# Mutating a minibinder against a Pseudocercospora But2 domain protein

The target is the ubiquitin 3 binding protein But2 C-terminal domain-containing protein from Pseudocercospora.

Target sequence, possibly one domain of the protein: MRGLLTILATALSAAASQPPGQQSWCRQDVLKEGLVPQLIVPIDISKPNIHYGPSKNGTAGGKISSVFNFDIPTSAANKTCAISFLFPNETQIDPSAFVYSGREHKFRFTLLEGAAMANSTYGSAPRSKMKLAEKELPVGDDKMIEAIDCPAGEIIGIWWEAMYDSYLSFVQDSAPCPIGLYVDID

Starting minibinder: MRRPLNDGPENRRYWRAEFTFNVRKYFAERGRRFDAARYDFDELKRRYLANGGDLERLAAELA

In silico complex, binder last:
Amino acid sequence: MRGLLTILATALSAAASQPPGQQSWCRQDVLKEGLVPQLIVPIDISKPNIHYGPSKNGTAGGKISSVFNFDIPTSAANKTCAISFLFPNETQIDPSAFVYSGREHKFRFTLLEGAAMANSTYGSAPRSKMKLAEKELPVGDDKMIEAIDCPAGEIIGIWWEAMYDSYLSFVQDSAPCPIGLYVDID
Amino acid sequence: MRRPLNDGPENRRYWRAEFTFNVRKYFAERGRRFDAARYDFDELKRRYLANGGDLERLAAELA
């Protein structure tokens, strides 16, 4: 009788949000060639000369924001870079991998003139180059933020800020399904 | 308006990227992989518009 539940789960997989077996629809299924950030640095606008050092978390809320560095390979020349945020739901990731509060759940993404350094502060971070988007980041909903021509051979910084009362802190690339900011080369 | 909806090169790049992202997401939710490079994007866009903008129906046809 218990083996029939496995068959029943297979019958439900056509309609269910989770296929049988594994998390087969995670990041690599949504992204073609997703780059992970090489560095994440939190910065504080209210303490512009204080550095916090590298973090495994992306954090945005109140006075805190984060810069994500991506090393864009030379092989990305003439390709499109789709800046993407992957947000698995509670069936796909440990709920302790993120803390999310505020009513608006809205965030701003900005491309910087260059990449952050491990000791960057708000005052020393690169200047803004281009506003990318303002997006809601709902739990369980992956978002394409913006698409640009790949700056092949460059290390870029993407500045991520909370808008209004939004607050999100997440462990970048947490298992079993990845969460966070990615650059997908397409 | 920072990005017009016309078919200029930048708008074409954005719409292609967003379209393929959403198709990949539809396939990924069903445990499958979609390779956009195997398709003519203009034909996919034409089919999408012809069915009234129904991404789910188009993605099912591509399966």

All structures and outcomes here come from computation, not from experimental measurement.

1. Is it true, as my colleague thinks, that the K25H mutant binds more poorly than the starting design? Yes, the prediction agrees. In helix 1, binder K25 forms a salt bridge with target D141 and a hydrogen bond to the D142 backbone. Histidine still hydrogen-bonds to D142, but the bridge disappears and the pose shifts. This acidic loop probably prefers a positive charge. The start remains the working design, on which mutants are built.

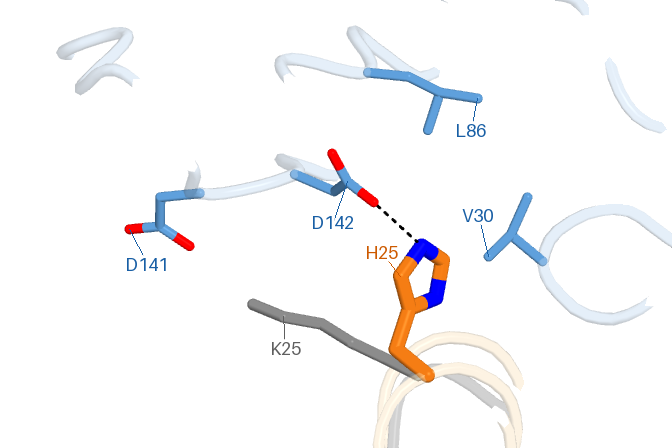
K25H, with the old side chain in gray, the new in orange, and target V30, L86, D141 and D142 in blue. Dashes in these pictures mark polar contacts in a single prediction; only those that persist from model to model count as bonds in the text.

2. Is binding gained or reduced with R13Q? Neither; predicted binding is about unchanged. Binder R13, in helix 1, lies against target T80 and I148 and pairs with D149, whereas glutamine only grazes this patch. The pose shifts, and binder Y14 leaves target M144 and E146 for A147, I148 and a hydrogen bond to D149, which may compensate. R13 stays.

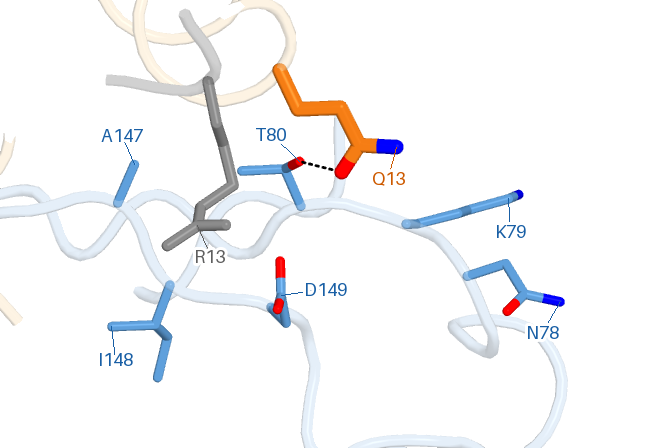
R13Q beside target T80, A147, I148 and D149.

3. Could you give me your verdict on E29R: a help, a hindrance, or neither for binding? A help, as modelled. Binder E29, in helix 1, only brushes target W25, while arginine forms a salt bridge with target D141. Replacing a negative charge with a positive one likely suits the acidic loop. E29R enters the working design.

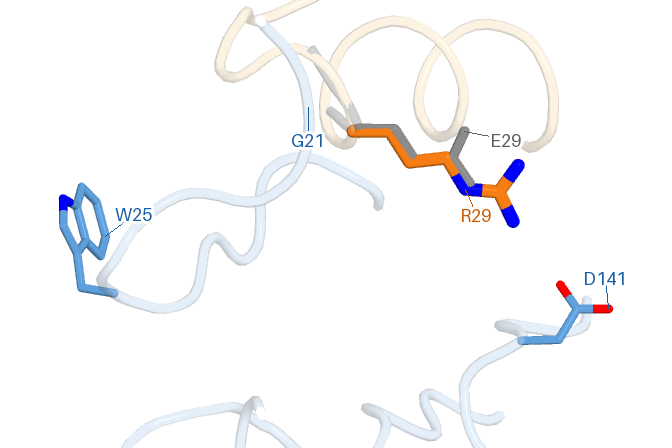
E29R with target G21, W25 and D141.

4. In terms of binding, is D7T an improvement or a regression over the working design? A predicted regression. Neither side chain at this binder loop position steadily touches the target. Yet the pose shifts, and binder Y14 leaves target M144 and E146. Aspartate may help shape the loop, though the contacts do not establish a cause.

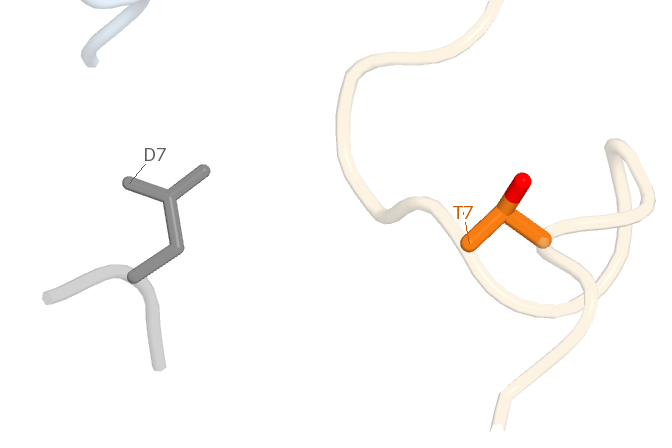
D7T, with the old binder laid onto the new pose.

5. True or false: the R2E mutant binds less tightly than the working design does. False; it is predicted to bind more tightly. Binder R2, in a loop, has no steady partner, but glutamate forms salt bridges with target K135 and K143. These lysines offer a positive patch on an otherwise largely acidic site, which probably explains the gain. R2E is carried forward.

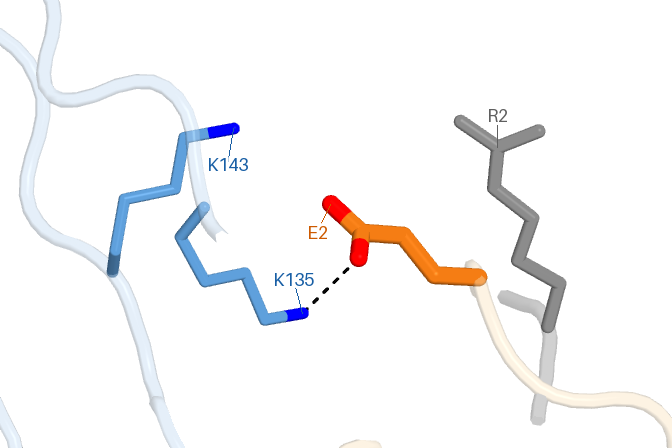
R2E with target K135 and K143.

6. My colleague thinks L55S binds more poorly than the working design; is that so? Yes, according to the prediction. Binder position 55, in helix 3, has no lasting target contact with either residue. Elsewhere, binder E2 and R3 lose their bridges to target K135 and E146, respectively. A small polar serine may undermine the fold that positions them.

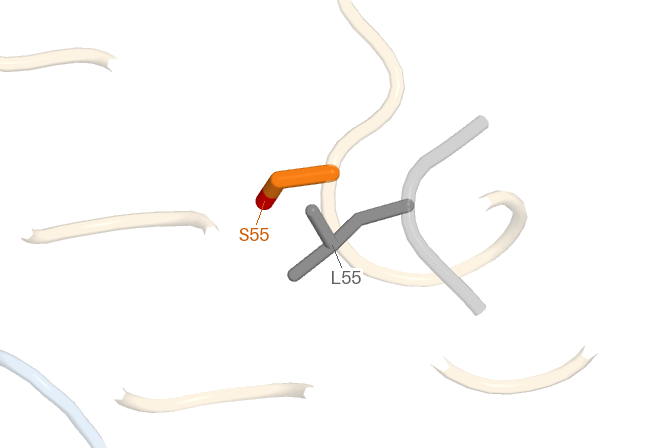
L55S, with the old binder superimposed on the new pose.

7. Is binding gained or reduced with R3Q? Reduced, as computed. Binder loop residue R3 pairs with target E146, while neutral glutamine finds no stable partner. Neighbouring binder E2 also loses its bridge to target K135, suggesting that R3 helps hold this stretch against the target.

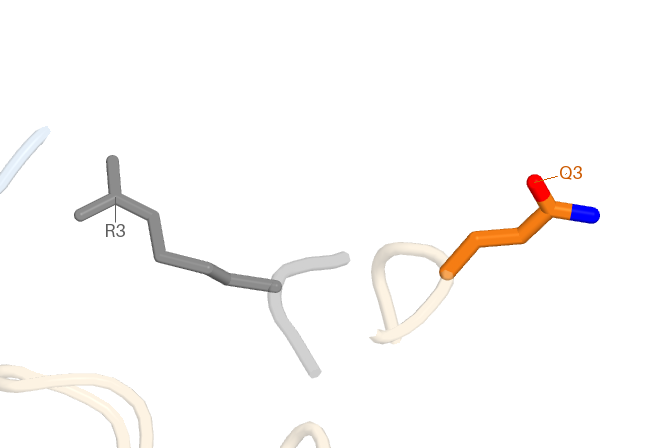
R3Q, with the old binder overlaid on the new pose.

8. What is your verdict on R13A, F19L, K25R and R57A together: a help, a hindrance, or neither? A large hindrance to predicted binding. Binder A13 gives up arginine's packing, its bridge to target D149 and its hydrogen bond to the A147 backbone. Binder R25 still pairs with target D141, but binder R29 no longer does. Binder positions 19 and 57 have no steady target contacts. No single mutation can be blamed.

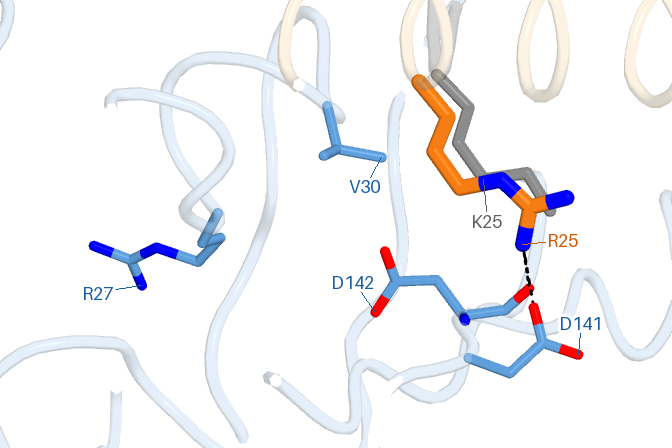
K25R with target R27, V30, D141 and D142.

9. Is the mutant combining R3Y, Y14F, R24V and K25L an improvement or a regression in binding? A large predicted regression. It cannot be placed reliably on the target, so its contacts are unknown. The mutations remove the charges that pair binder R3 with target E146, binder R24 with target D184 and D186, and binder K25 with target D141. That loss plausibly matters, but the individual effects, including that of Y14F, are inseparable.

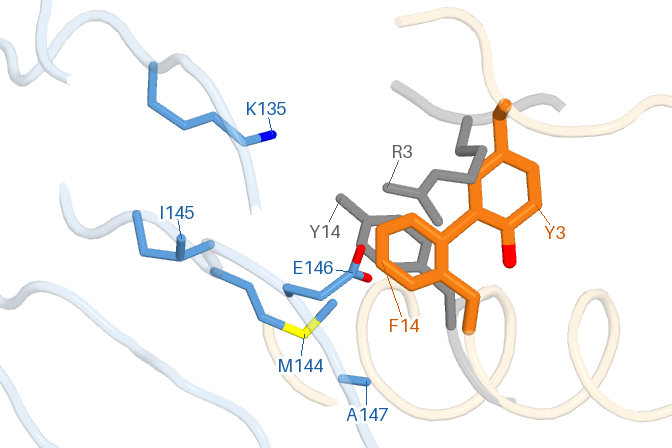
Y14F and R3Y laid onto the earlier design's pose, near target K135, M144 and E146.

10. True or false: F21Y binds less tightly than the working design. True, and by a wide predicted margin. Binder F21, in helix 1, nestles among target V30, D142, K143 and M144. Tyrosine trades D142 for S84 and hydrogen-bonds to the K143 backbone, while binder R13 loses packing. The new bond may not repay the cost of fitting a polar hydroxyl into this partly hydrophobic site.

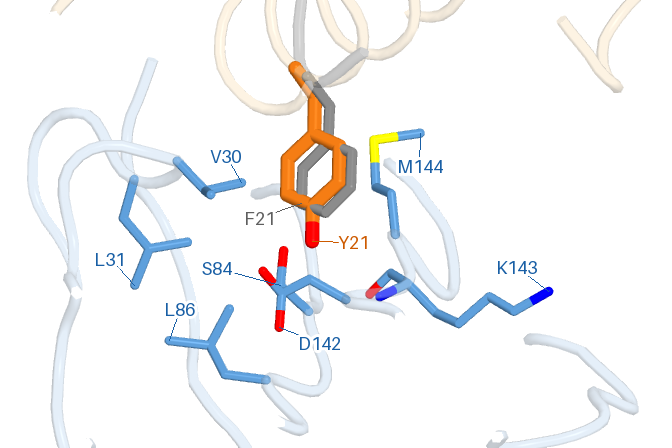
F21Y among target V30, S84, D142, K143 and M144.

11. Is it true, as my colleague suspects, that A17Y binds more poorly than the working design? Yes, far more poorly in the prediction. Binder A17, in helix 1, rests on target M144. Tyrosine also reaches target A82, D184 and D186, hydrogen-bonding to D184. However, the pose shifts, binder R13 loses packing, and binder E10 approaches the like-charged target D149. The ring seems too bulky for the helix to sit as before.

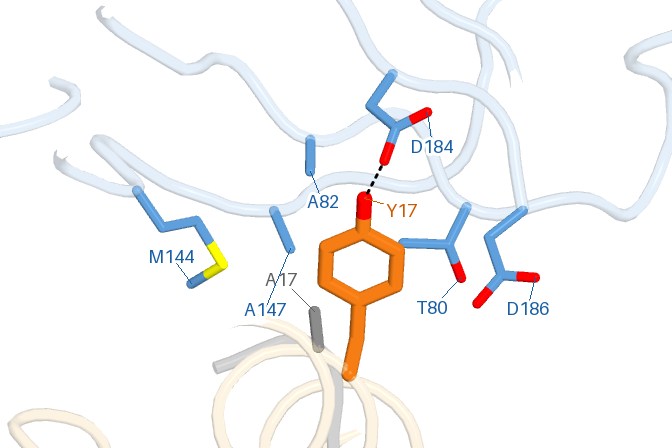
A17Y with target A82, M144, D184 and D186.

12. Is binding gained or reduced with R32H? Neither; it is predicted to stay about level. Binder loop residue R32 only skims target D29, and histidine has no steady contact, so probably little is at stake. Binder R13 loses packing while binder Y14 picks up target T80 and A147, without evident net cost. The working design keeps R32.

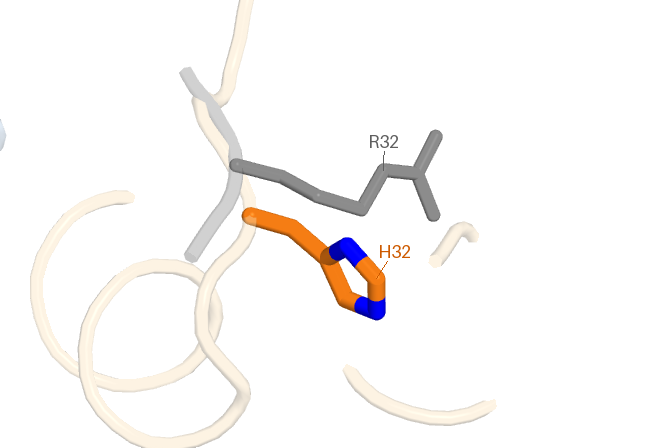
R32H in a binder loop.

13. Could you judge R13Y: a help, a hindrance, or neither for binding? A severe hindrance, as modelled. Tyrosine loses arginine's packing and polar bonds, scarcely reaching target D149, and binder Y14 and A17 both leave target M144. Since glutamine is tolerated here, lost charge alone is an insufficient explanation. The rigid ring may prevent a compensating arrangement.

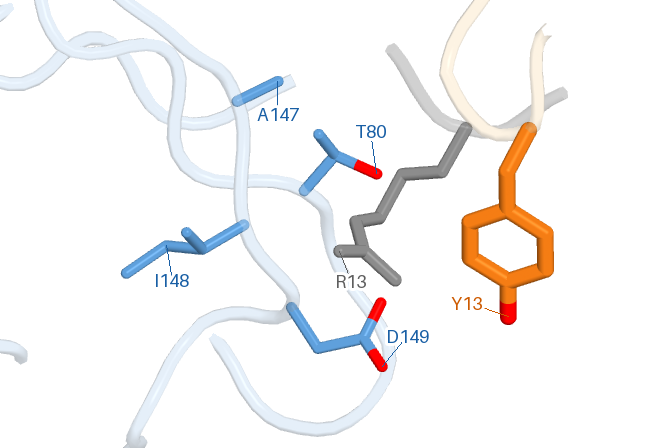
R13Y beside target T80, A147, I148 and D149.

14. For binding, are R3H, R13K, K25R and A28V together an improvement or a regression? A large computed regression. Binder H3 loses the bridge to target E146, and binder E2 loses target K135, as with R3Q. Binder K13 holds only target D149, while binder R25 preserves lysine's bonds. Binder V28 adds target W25 and V30 to alanine's contact with D29. The broken bridges may contribute, but no mutation is isolated.

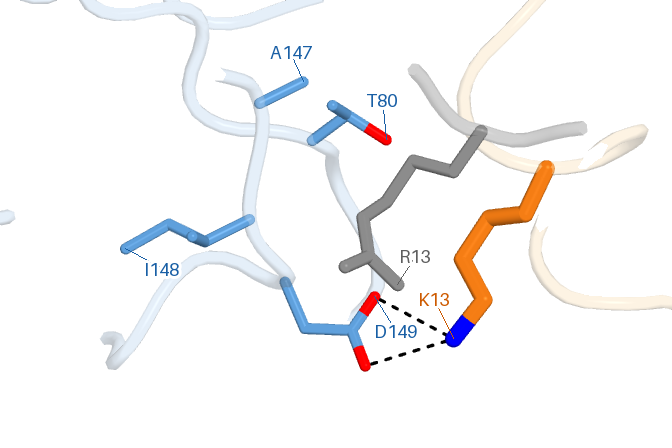
R13K beside target T80, A147, I148 and D149.

15. True or false: E18D binds less tightly than the working design. False; predicted binding is roughly equal. Both acids at this helix 1 position of the binder lean on target M144, so glutamate's extra length appears unnecessary. E18 is retained.

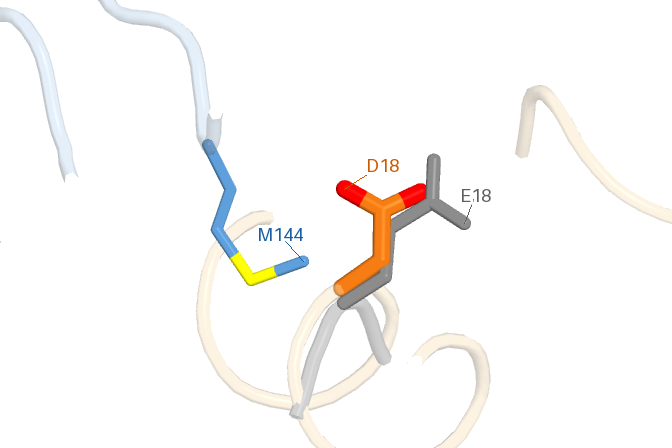
E18D next to target M144.

16. My colleague expects Y14M to bind more poorly than the working design; do you agree? No, computed binding is comparable. Binder Y14, in helix 1, covers target M144 and E146. Methionine instead lies along target A147, I148 and D149, while binder R13 loses packing. One set of contacts may substitute for another along this strand. Y14 stays.

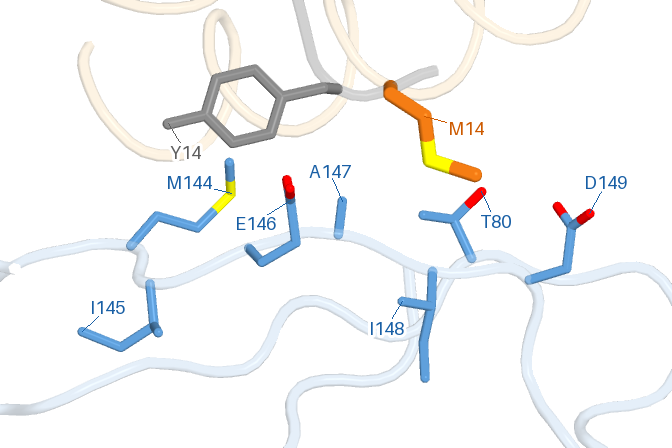
Y14M with target T80 and M144 through D149.

17. Is binding gained or reduced with N6G, R13A, K25R and R38A combined? Greatly reduced, in the prediction. Binder A13 loses the bonds to target A147 and D149, while binder R25 maintains those to target D141 and D142. Binder loop positions 6 and 38 have no steady partners. R13A is a plausible contributor, but it never appears without K25R and other mutations.

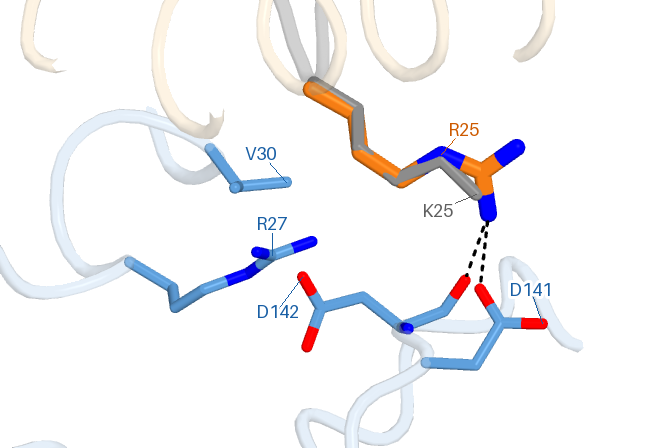
K25R near target R27, V30, D141 and D142.

18. What is your verdict on N6S, G8T, E56D and A63L together: a help, a hindrance, or neither? A help to predicted binding. Binder position 56 lies in helix 3 and the others in loops, and none steadily touches the target before or after. The contacts neither explain the gain nor single out a mutation. All four are carried forward.

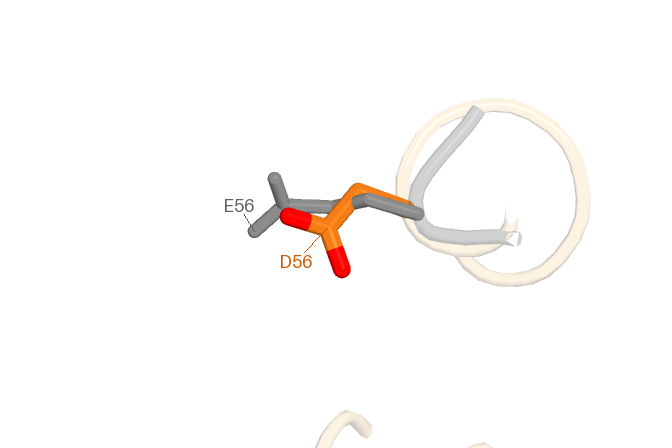
E56D in helix 3 of the binder.

The best design overall carries R2E, N6S, G8T, E29R, E56D and A63L. Its interface is modelled with confidence, and it is predicted to bind far better than the start.

Final sequence: MERPLSDTPENRRYWRAEFTFNVRKYFARRGRRFDAARYDFDELKRRYLANGGDLDRLAAELL

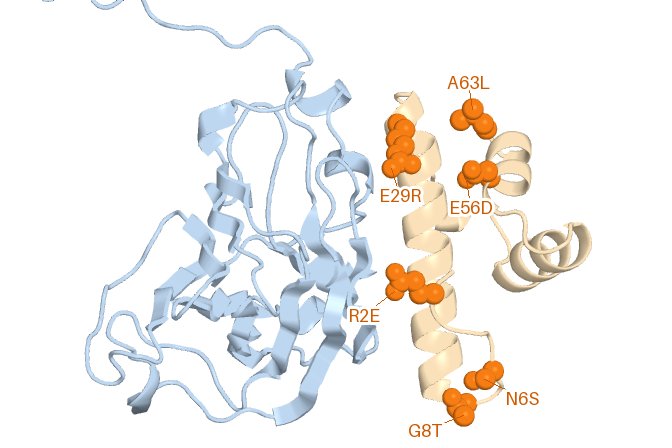
The final complex, with the target pale blue, the binder pale orange, and side chains that differ from the start as orange spheres.

The predictions favor a binder that matches this target's charges patch by patch. Binder E2 meets target K135 and K143, and binder R3 meets target E146. Along helix 1, K25 and R29 engage target D141. Binder R24 pairs with target D184 and D186, though it is never tested alone. Binder R13 pairs with target D149, and glutamine can stand in for it.

Around target M144 and V30, the predictions favor a small side chain at binder position 17 and a nonpolar phenylalanine ring at 21. Binder positions 14, 18 and 32 are more forgiving, accepting methionine, aspartate and histidine, respectively. The predictions argue against tyrosine at binder positions 13, 17 or 21, against removing the positive charge at 3 or 25, and against assuming that binder residues without target contacts, such as D7 and L55, are free to change.